# Editing a minibinder against a methyltransferase domain

The target was a methyltransferase type 11 domain-containing protein from Anaerolineaceae. Its site centred on a strand and the loops on either side.

Target sequence: MSNFYANKIFIPLMNRRLGSSAVQHLRRKTLSGVYGEILEIGFGSGLNLDCYPAQVCSINAVDVLPLRLFSAAPKIRVCYQIMSAENLNFPDASFDSVVSTFTLCSIPNVGAALKEIARVLKPQGTLFFLEHGKSQSQIIAMLQKLLNPLYNLLACGCNVNRDVLKLIAESGLTLQSFQQQQYGFPISGFYFSGSAIKEGNP

Starting binder, 73 residues: MSPDDLPGAIVIFPADDEPDPAEAEGPVTEEDLERLYRQLAELYEAPPDPPSVADIPPGVRLRFIPASRLPRR

Folding the sequences together gives this model.
């Protein structure tokens, strides 16, 4: 993928779309239950920072992209590391909450990432997610499958046909809540948000 | 591998928060930023340049945590 496309077309379009007021509303709803020691994967430009509940004062964040400097000090302390979610260099059972927004849909080995998320969650810890994903409509899911190679090429690896709910269930986490929303484009605008808990004794 | 070869972390503080000396060393240096971004060379043929300390906006405070202070797998 050329740097011109990524820097001049894709990145600005993604920031505008993922930072819209409608998507920020979904973020606030999804993140309303976040608590304790927090890990955010796929930090990006920090769009979640204004969406955490008021009691959140600190997070741990990871991304494979360079840290983007803020124009002003954030409201939340952020401890940032460059790290792939496929191999999280944190001890087992370190976090009460793991947050993923628009990250699981673009990780090459999402199965490895979900295993790492489950590993670093404490027993009874929770994954909070907001992702693009496969439609529950068979007709739209078929269109997503047919068009995914084009979206993957143009969106620098994003997979609009990825079945996020199935992947979370296969990771050994128990889906606690979820909802599906559709905004914007009819094929790529399916959003799944919710939470999944790690079973086990504390 | 030397502890100095492992990646560290950057802490970004809210304007009114006071850094805990046990949590983080002093202000971030050019070497800290280069150390954090060194992993990009392993992922990209032409990685983006790290930001300079001079590019940090007024009122944004960054501190570096060396890898030896980070909880690790």

The binder's first strand paired with the target's strand, Arg77 to Ile82, while its helix and loops reached the surroundings. Every structure and outcome here was computed rather than measured. Each round made two edits to the incumbent, the best binder so far.

## Glutamate 23 to glutamine, leucine 70 to valine

We began in the binder's loops, where Glu23 formed a salt bridge with the target's Arg77 and Leu70 grazed its Gln81. With these edits, the binder was predicted to bind less tightly. Val70 still grazed Gln81, but Gln23 made no lasting contact, so the lost charge pair may have mattered.

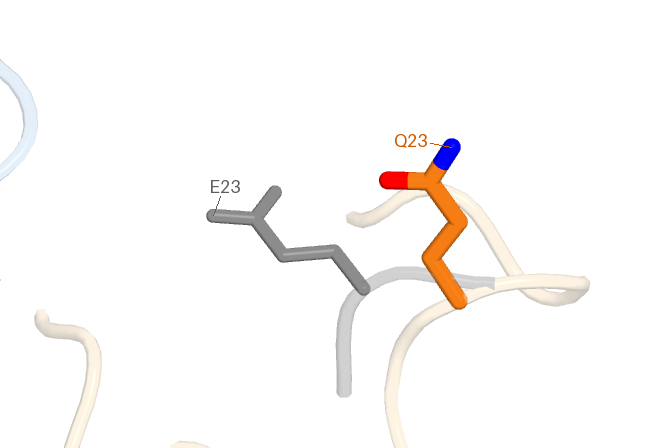
Glutamate 23 to glutamine, with no target residue near enough to draw; close-ups show old side chains gray, new ones orange and target residues blue. Each close-up shows one of several predicted models, with close polar atoms joined by dashes; the discussion ignores those that don't recur across predictions.

## Alanine 9 to glutamate, aspartate 55 to tyrosine

The binder's strand residue Ala9 rested against the target's Gln81, and its loop residue Asp55 brushed Leu69. This pair greatly impaired predicted binding. No reliable pose emerged, though one could suspect crowding beside the paired strands.

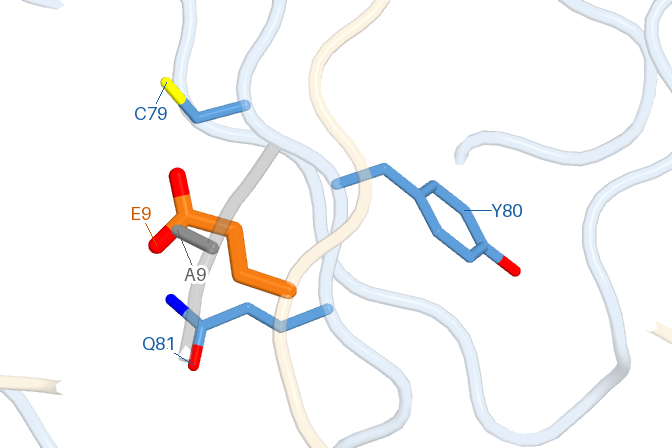
Alanine 9 to glutamate, with the target's Cys79, Tyr80 and Gln81.

## Leucine 36 to glutamate, arginine 73 to methionine

The binder's helical Leu36 leaned on the target's Ile82. Its terminal Arg73 hydrogen-bonded to Asn87 and Asn89 and formed a salt bridge with Glu116. The prediction: a far worse binder. Its placement was uncertain, but putting charge against a hydrophobic patch and removing a charge pair could both have hurt.

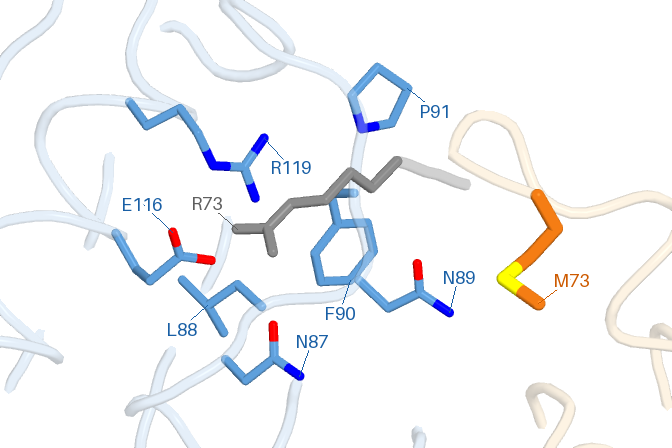
Arginine 73 to methionine, overlaid on the earlier pose near the target's Asn87, Asn89 and Glu116.

## Alanine 9 to tyrosine, glutamate 23 to glycine

Here the binder's Ala9 touched the target's Gln81, and Glu23 paired with Arg77. Computationally, the variant bound much less favorably than the incumbent. Without a trustworthy pose, I could not separate added bulk from lost charge.

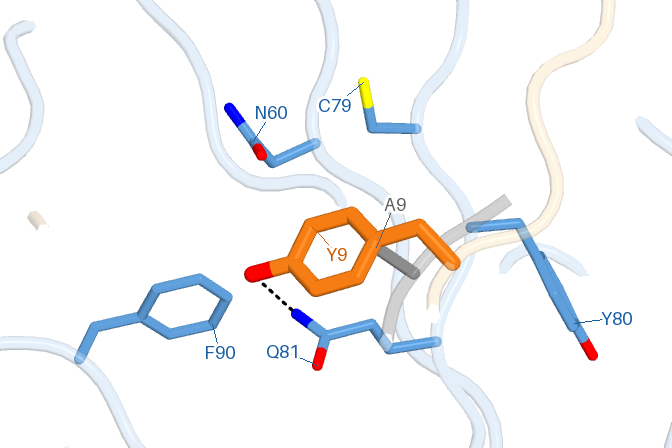
Alanine 9 to tyrosine, near the target's Cys79, Tyr80 and Gln81.

## Aspartate 17 to alanine, leucine 40 to asparagine

In the binder's loops, Asp17 skimmed the target's Arg77, and Leu40 lay against Pro66 and Ile82. The modelled variant behaved as a compromised binder. Ala17 had no stable contact, and Asn40 kept only Ile82. Losing an acid near Arg77 was one possible cause.

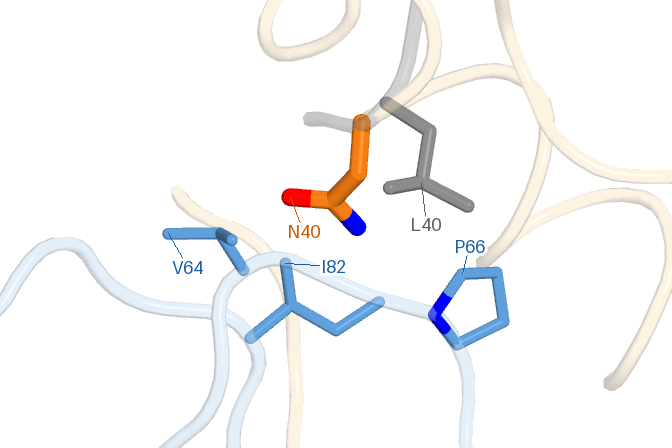
Leucine 40 to asparagine, with the target's Val64, Pro66 and Ile82.

## Glutamate 23 to aspartate, arginine 73 to tryptophan

The binder's Glu23 and Arg73 held salt bridges to the target's Arg77 and Glu116, respectively. These edits disfavored predicted binding. The shorter Asp23 no longer reached Arg77, and Trp73 settled against Asn89, Phe90 and Pro91. That packing apparently could not replace the polar links.

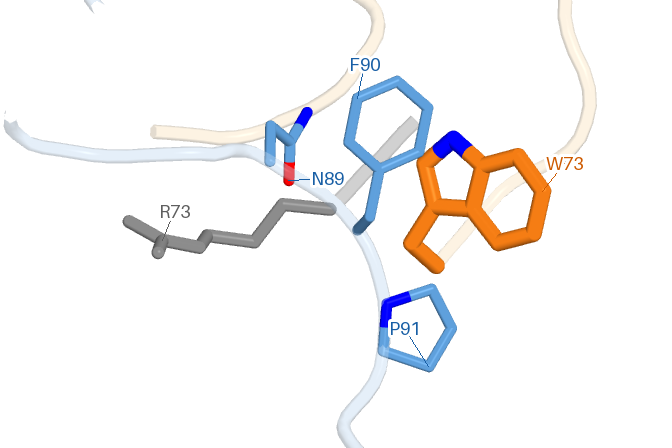
Arginine 73 to tryptophan, with the old binder overlaid on the new pose beside the target's Asn89, Phe90 and Pro91.

## Glycine 8 to lysine, isoleucine 10 to leucine

On the binder's first strand, Gly8 grazed the target's Tyr80 and Gln81, and Ile10 paired backbones with Tyr80. With both edits, the modelled binder held less tightly. Leu10 kept the pairing and added packing on Leu67 and Tyr80, while Lys8 only brushed Gln81. Those contacts did not explain the decline.

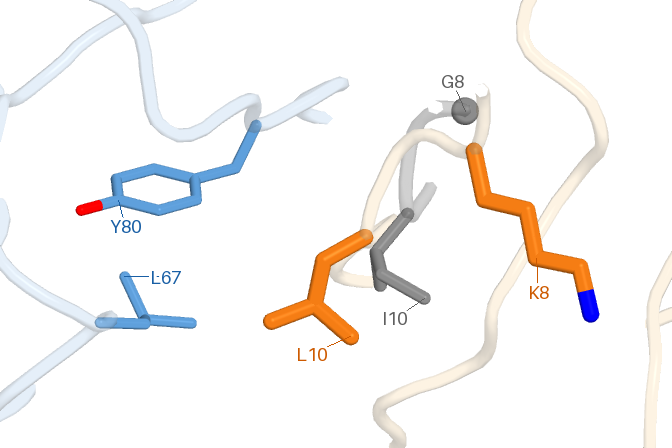
Isoleucine 10 to leucine and glycine 8 to lysine, with the target's Leu67 and Tyr80.

## Alanine 9 to aspartate, isoleucine 65 to methionine

The binder's Ala9 sat against the target's Gln81, while Ile65, on its second strand, just reached Cys79. This combination severely impaired computed binding. No dependable pose remained; perhaps position 9 lacked room for anything beyond a methyl group.

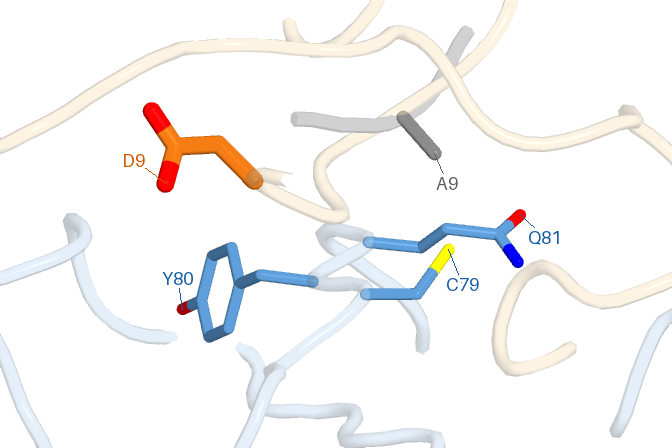
Alanine 9 to aspartate, overlaid on the earlier pose beside the target's Cys79, Tyr80 and Gln81.

## Phenylalanine 13 to glycine, leucine 40 to asparagine

The binder's strand residue Phe13 lay on the target's Arg77, and its loop residue Leu40 on Pro66 and Ile82. The prediction: a better binder, which became the incumbent with both edits. Gly13 hardly touched the target and Asn40 kept Ile82, but Arg77 gained a salt bridge from the binder's Asp20 and a hydrogen bond from its Glu18 backbone. Removing the ring may have opened access to Arg77, though neither edit was tested alone.

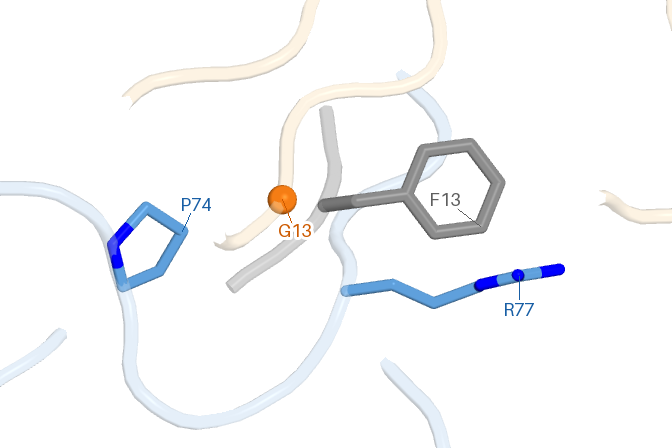
Phenylalanine 13 to glycine, with the target's Pro74 and Arg77.

## Alanine 9 to phenylalanine, glutamate 23 to alanine

The binder's Ala9 still met the target's Gln81, but Glu23 now only skimmed Arg77. Computationally, the variant bound far less favorably than the incumbent. Phe9 packed on Gln81, Ala23 made no lasting contact, and the binder's Arg73 lost its hydrogen bonds to Asn87 and Asn89. The ring may have shifted the interface.

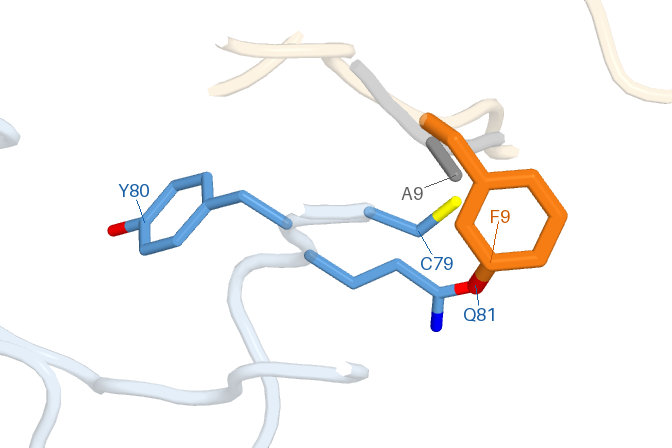
Alanine 9 to phenylalanine, with the target's Cys79, Tyr80 and Gln81.

## Leucine 36 to phenylalanine, valine 60 to threonine

The binder's helical Leu36 touched the target's Ile82, and Val60, on its second strand, touched Ala73. The modelled variant behaved as a greatly improved binder, and both edits joined the incumbent. Phe36 spanned Pro66, Tyr80 and Ile82, whereas Thr60 only grazed Ala73 and Pro74. The ring plausibly filled that hydrophobic patch better, although its contribution was not isolated.

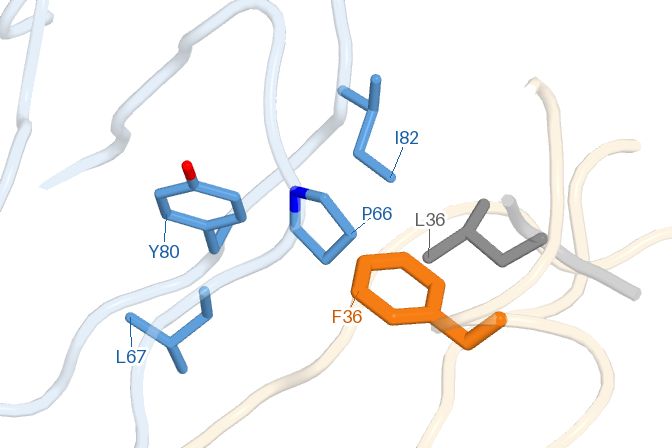
Leucine 36 to phenylalanine, with the target's Pro66, Leu67, Tyr80 and Ile82.

## Glutamate 23 to leucine, tyrosine 44 to threonine

In the binder's loops, Glu23 brushed the target's Arg77, while Tyr44 packed on Val64 and Leu65 and hydrogen-bonded to Val64's backbone. These edits strongly disfavored predicted binding. Leu23 still brushed Arg77, but Thr44 kept only Leu65, probably being too short for the hydrogen bond. The binder's Asp20 also lost its salt bridge, although Glu25 gained one.

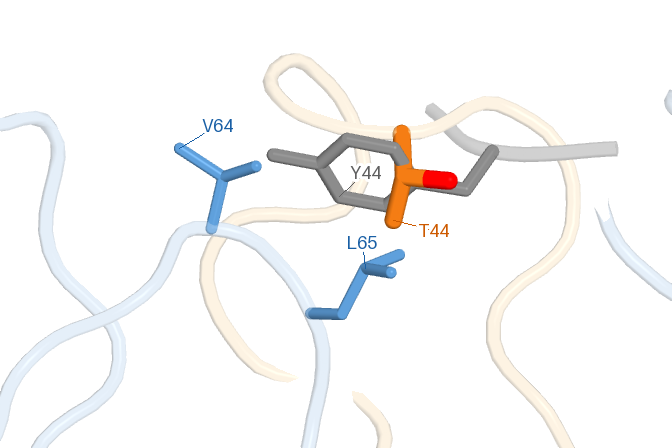
Tyrosine 44 to threonine, with the target's Val64 and Leu65.

## Isoleucine 12 to tyrosine, glutamine 39 to phenylalanine

The binder's Ile12 paired backbones with the target's Val78 and nestled among Leu67, Phe70 and Pro74; its loop residue Gln39 touched Ile82. With these edits, the binder was expected to bind less tightly. Tyr12 kept those contacts and added packing on Val78, while Phe39 hardly reached Ile82. The binder's Pro57 also left Leu69, but the cause remained unclear.

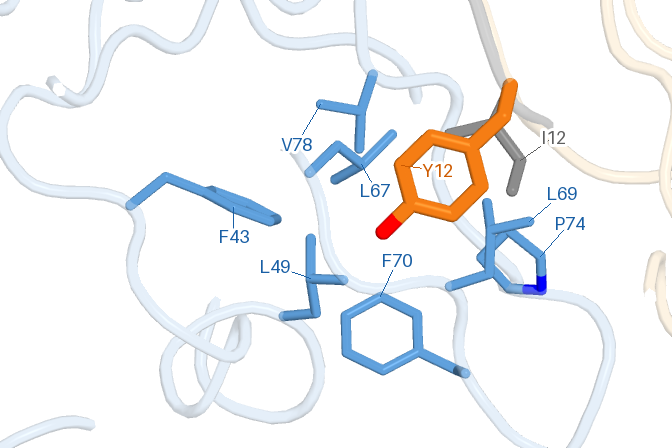
Isoleucine 12 to tyrosine, near the target's Leu67, Phe70, Pro74 and Val78.

## Aspartate 17 to proline, leucine 70 to alanine

By now, the binder's loop residue Asp17 formed a salt bridge with the target's Arg77, and Leu70 rested on Gln81. This pair sharply impaired predicted binding. Neither replacement held a contact, and the binder's Asp20 lost its bridge too, suggesting that the acidic loop around Arg77 mattered.

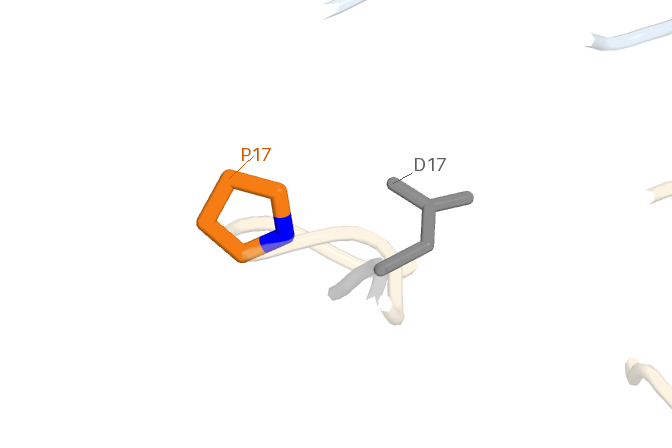
Aspartate 17 to proline, with the old binder overlaid on the new pose and no target residue near enough to draw.

## Phenylalanine 36 to glutamate, arginine 73 to lysine

The binder's Phe36 covered the target's Pro66, Tyr80 and Ile82, while Arg73 engaged Asn87, Asn89 and Glu116. The prediction: a much worse binder. Lys73 preserved arginine's contacts, but Glu36 made none that lasted, and the neighboring Tyr37 let go of the target's Leu67. That pointed toward the lost hydrophobic packing.

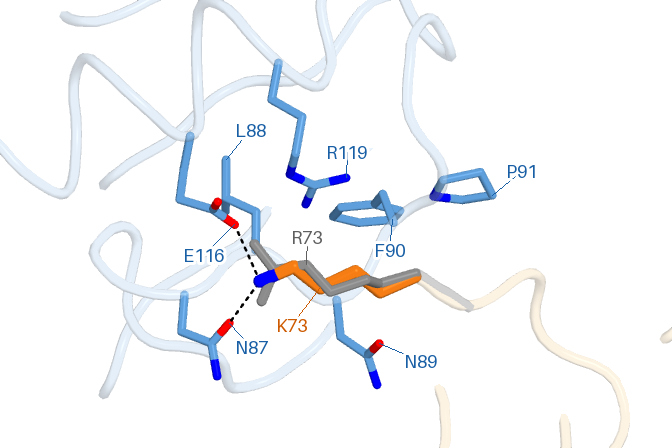
Arginine 73 to lysine, near the target's Asn87, Asn89, Glu116 and Arg119.

## Valine 11 to threonine, proline 71 to arginine

The binder's strand residue Val11 lay against the target's Arg77 and Cys79, and Pro71, in its tail, against Pro91. Computationally, the variant bound unfavorably compared with the incumbent. Thr11 kept only Cys79, and Arg71 merely skimmed Asn89, Phe90 and Pro91. Both more polar replacements seemed to weaken the packing.

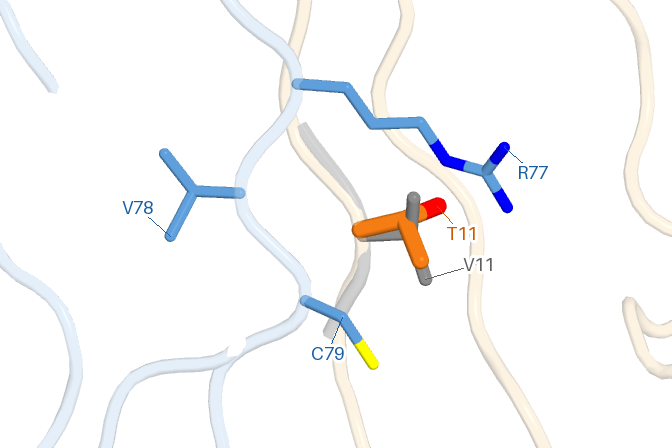
Valine 11 to threonine, with the target's Arg77, Val78 and Cys79.

## What the predictions favored

The best design carried phenylalanine 13 to glycine, leucine 36 to phenylalanine, leucine 40 to asparagine and valine 60 to threonine. It was predicted to bind far better than the start, with a confidently modelled interface.

Final sequence: MSPDDLPGAIVIGPADDEPDPAEAEGPVTEEDLERFYRQNAELYEAPPDPPSVADIPPGTRLRFIPASRLPRR

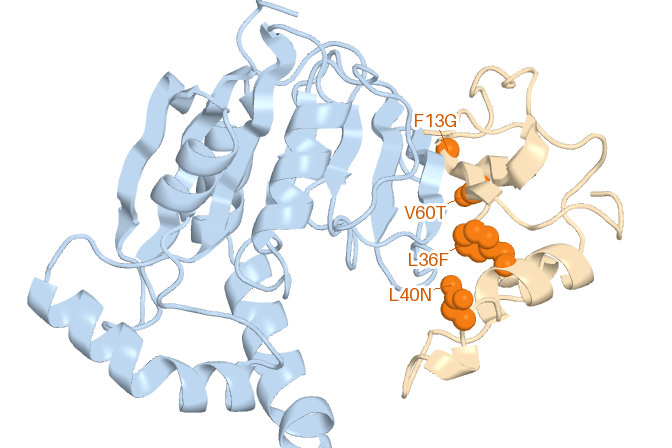
The final complex, with the target pale blue, the binder pale orange and changed side chains as orange spheres.

Because edits came in pairs, these lessons remain inferences. The predictions favored a binder strand pairing with the target's Val78 and Tyr80, with small Ala9, branched hydrophobic residues at 10 to 12, and little bulk at 13. They favored an aromatic ring at binder position 36 over the target's Pro66, Tyr80 and Ile82, with Tyr37 and Tyr44 hydrogen-bonding to the backbones of Leu67 and Val64.

Around that core, they favored acids at binder positions 17 and 20 facing the target's Arg77, proline at 71 against its Pro91, and a positive side chain at 73 reaching its Glu116. They argued against enlarging the binder's Ala9, putting an acid at 36, shortening Tyr44 or stripping acids from the loop near the target's Arg77.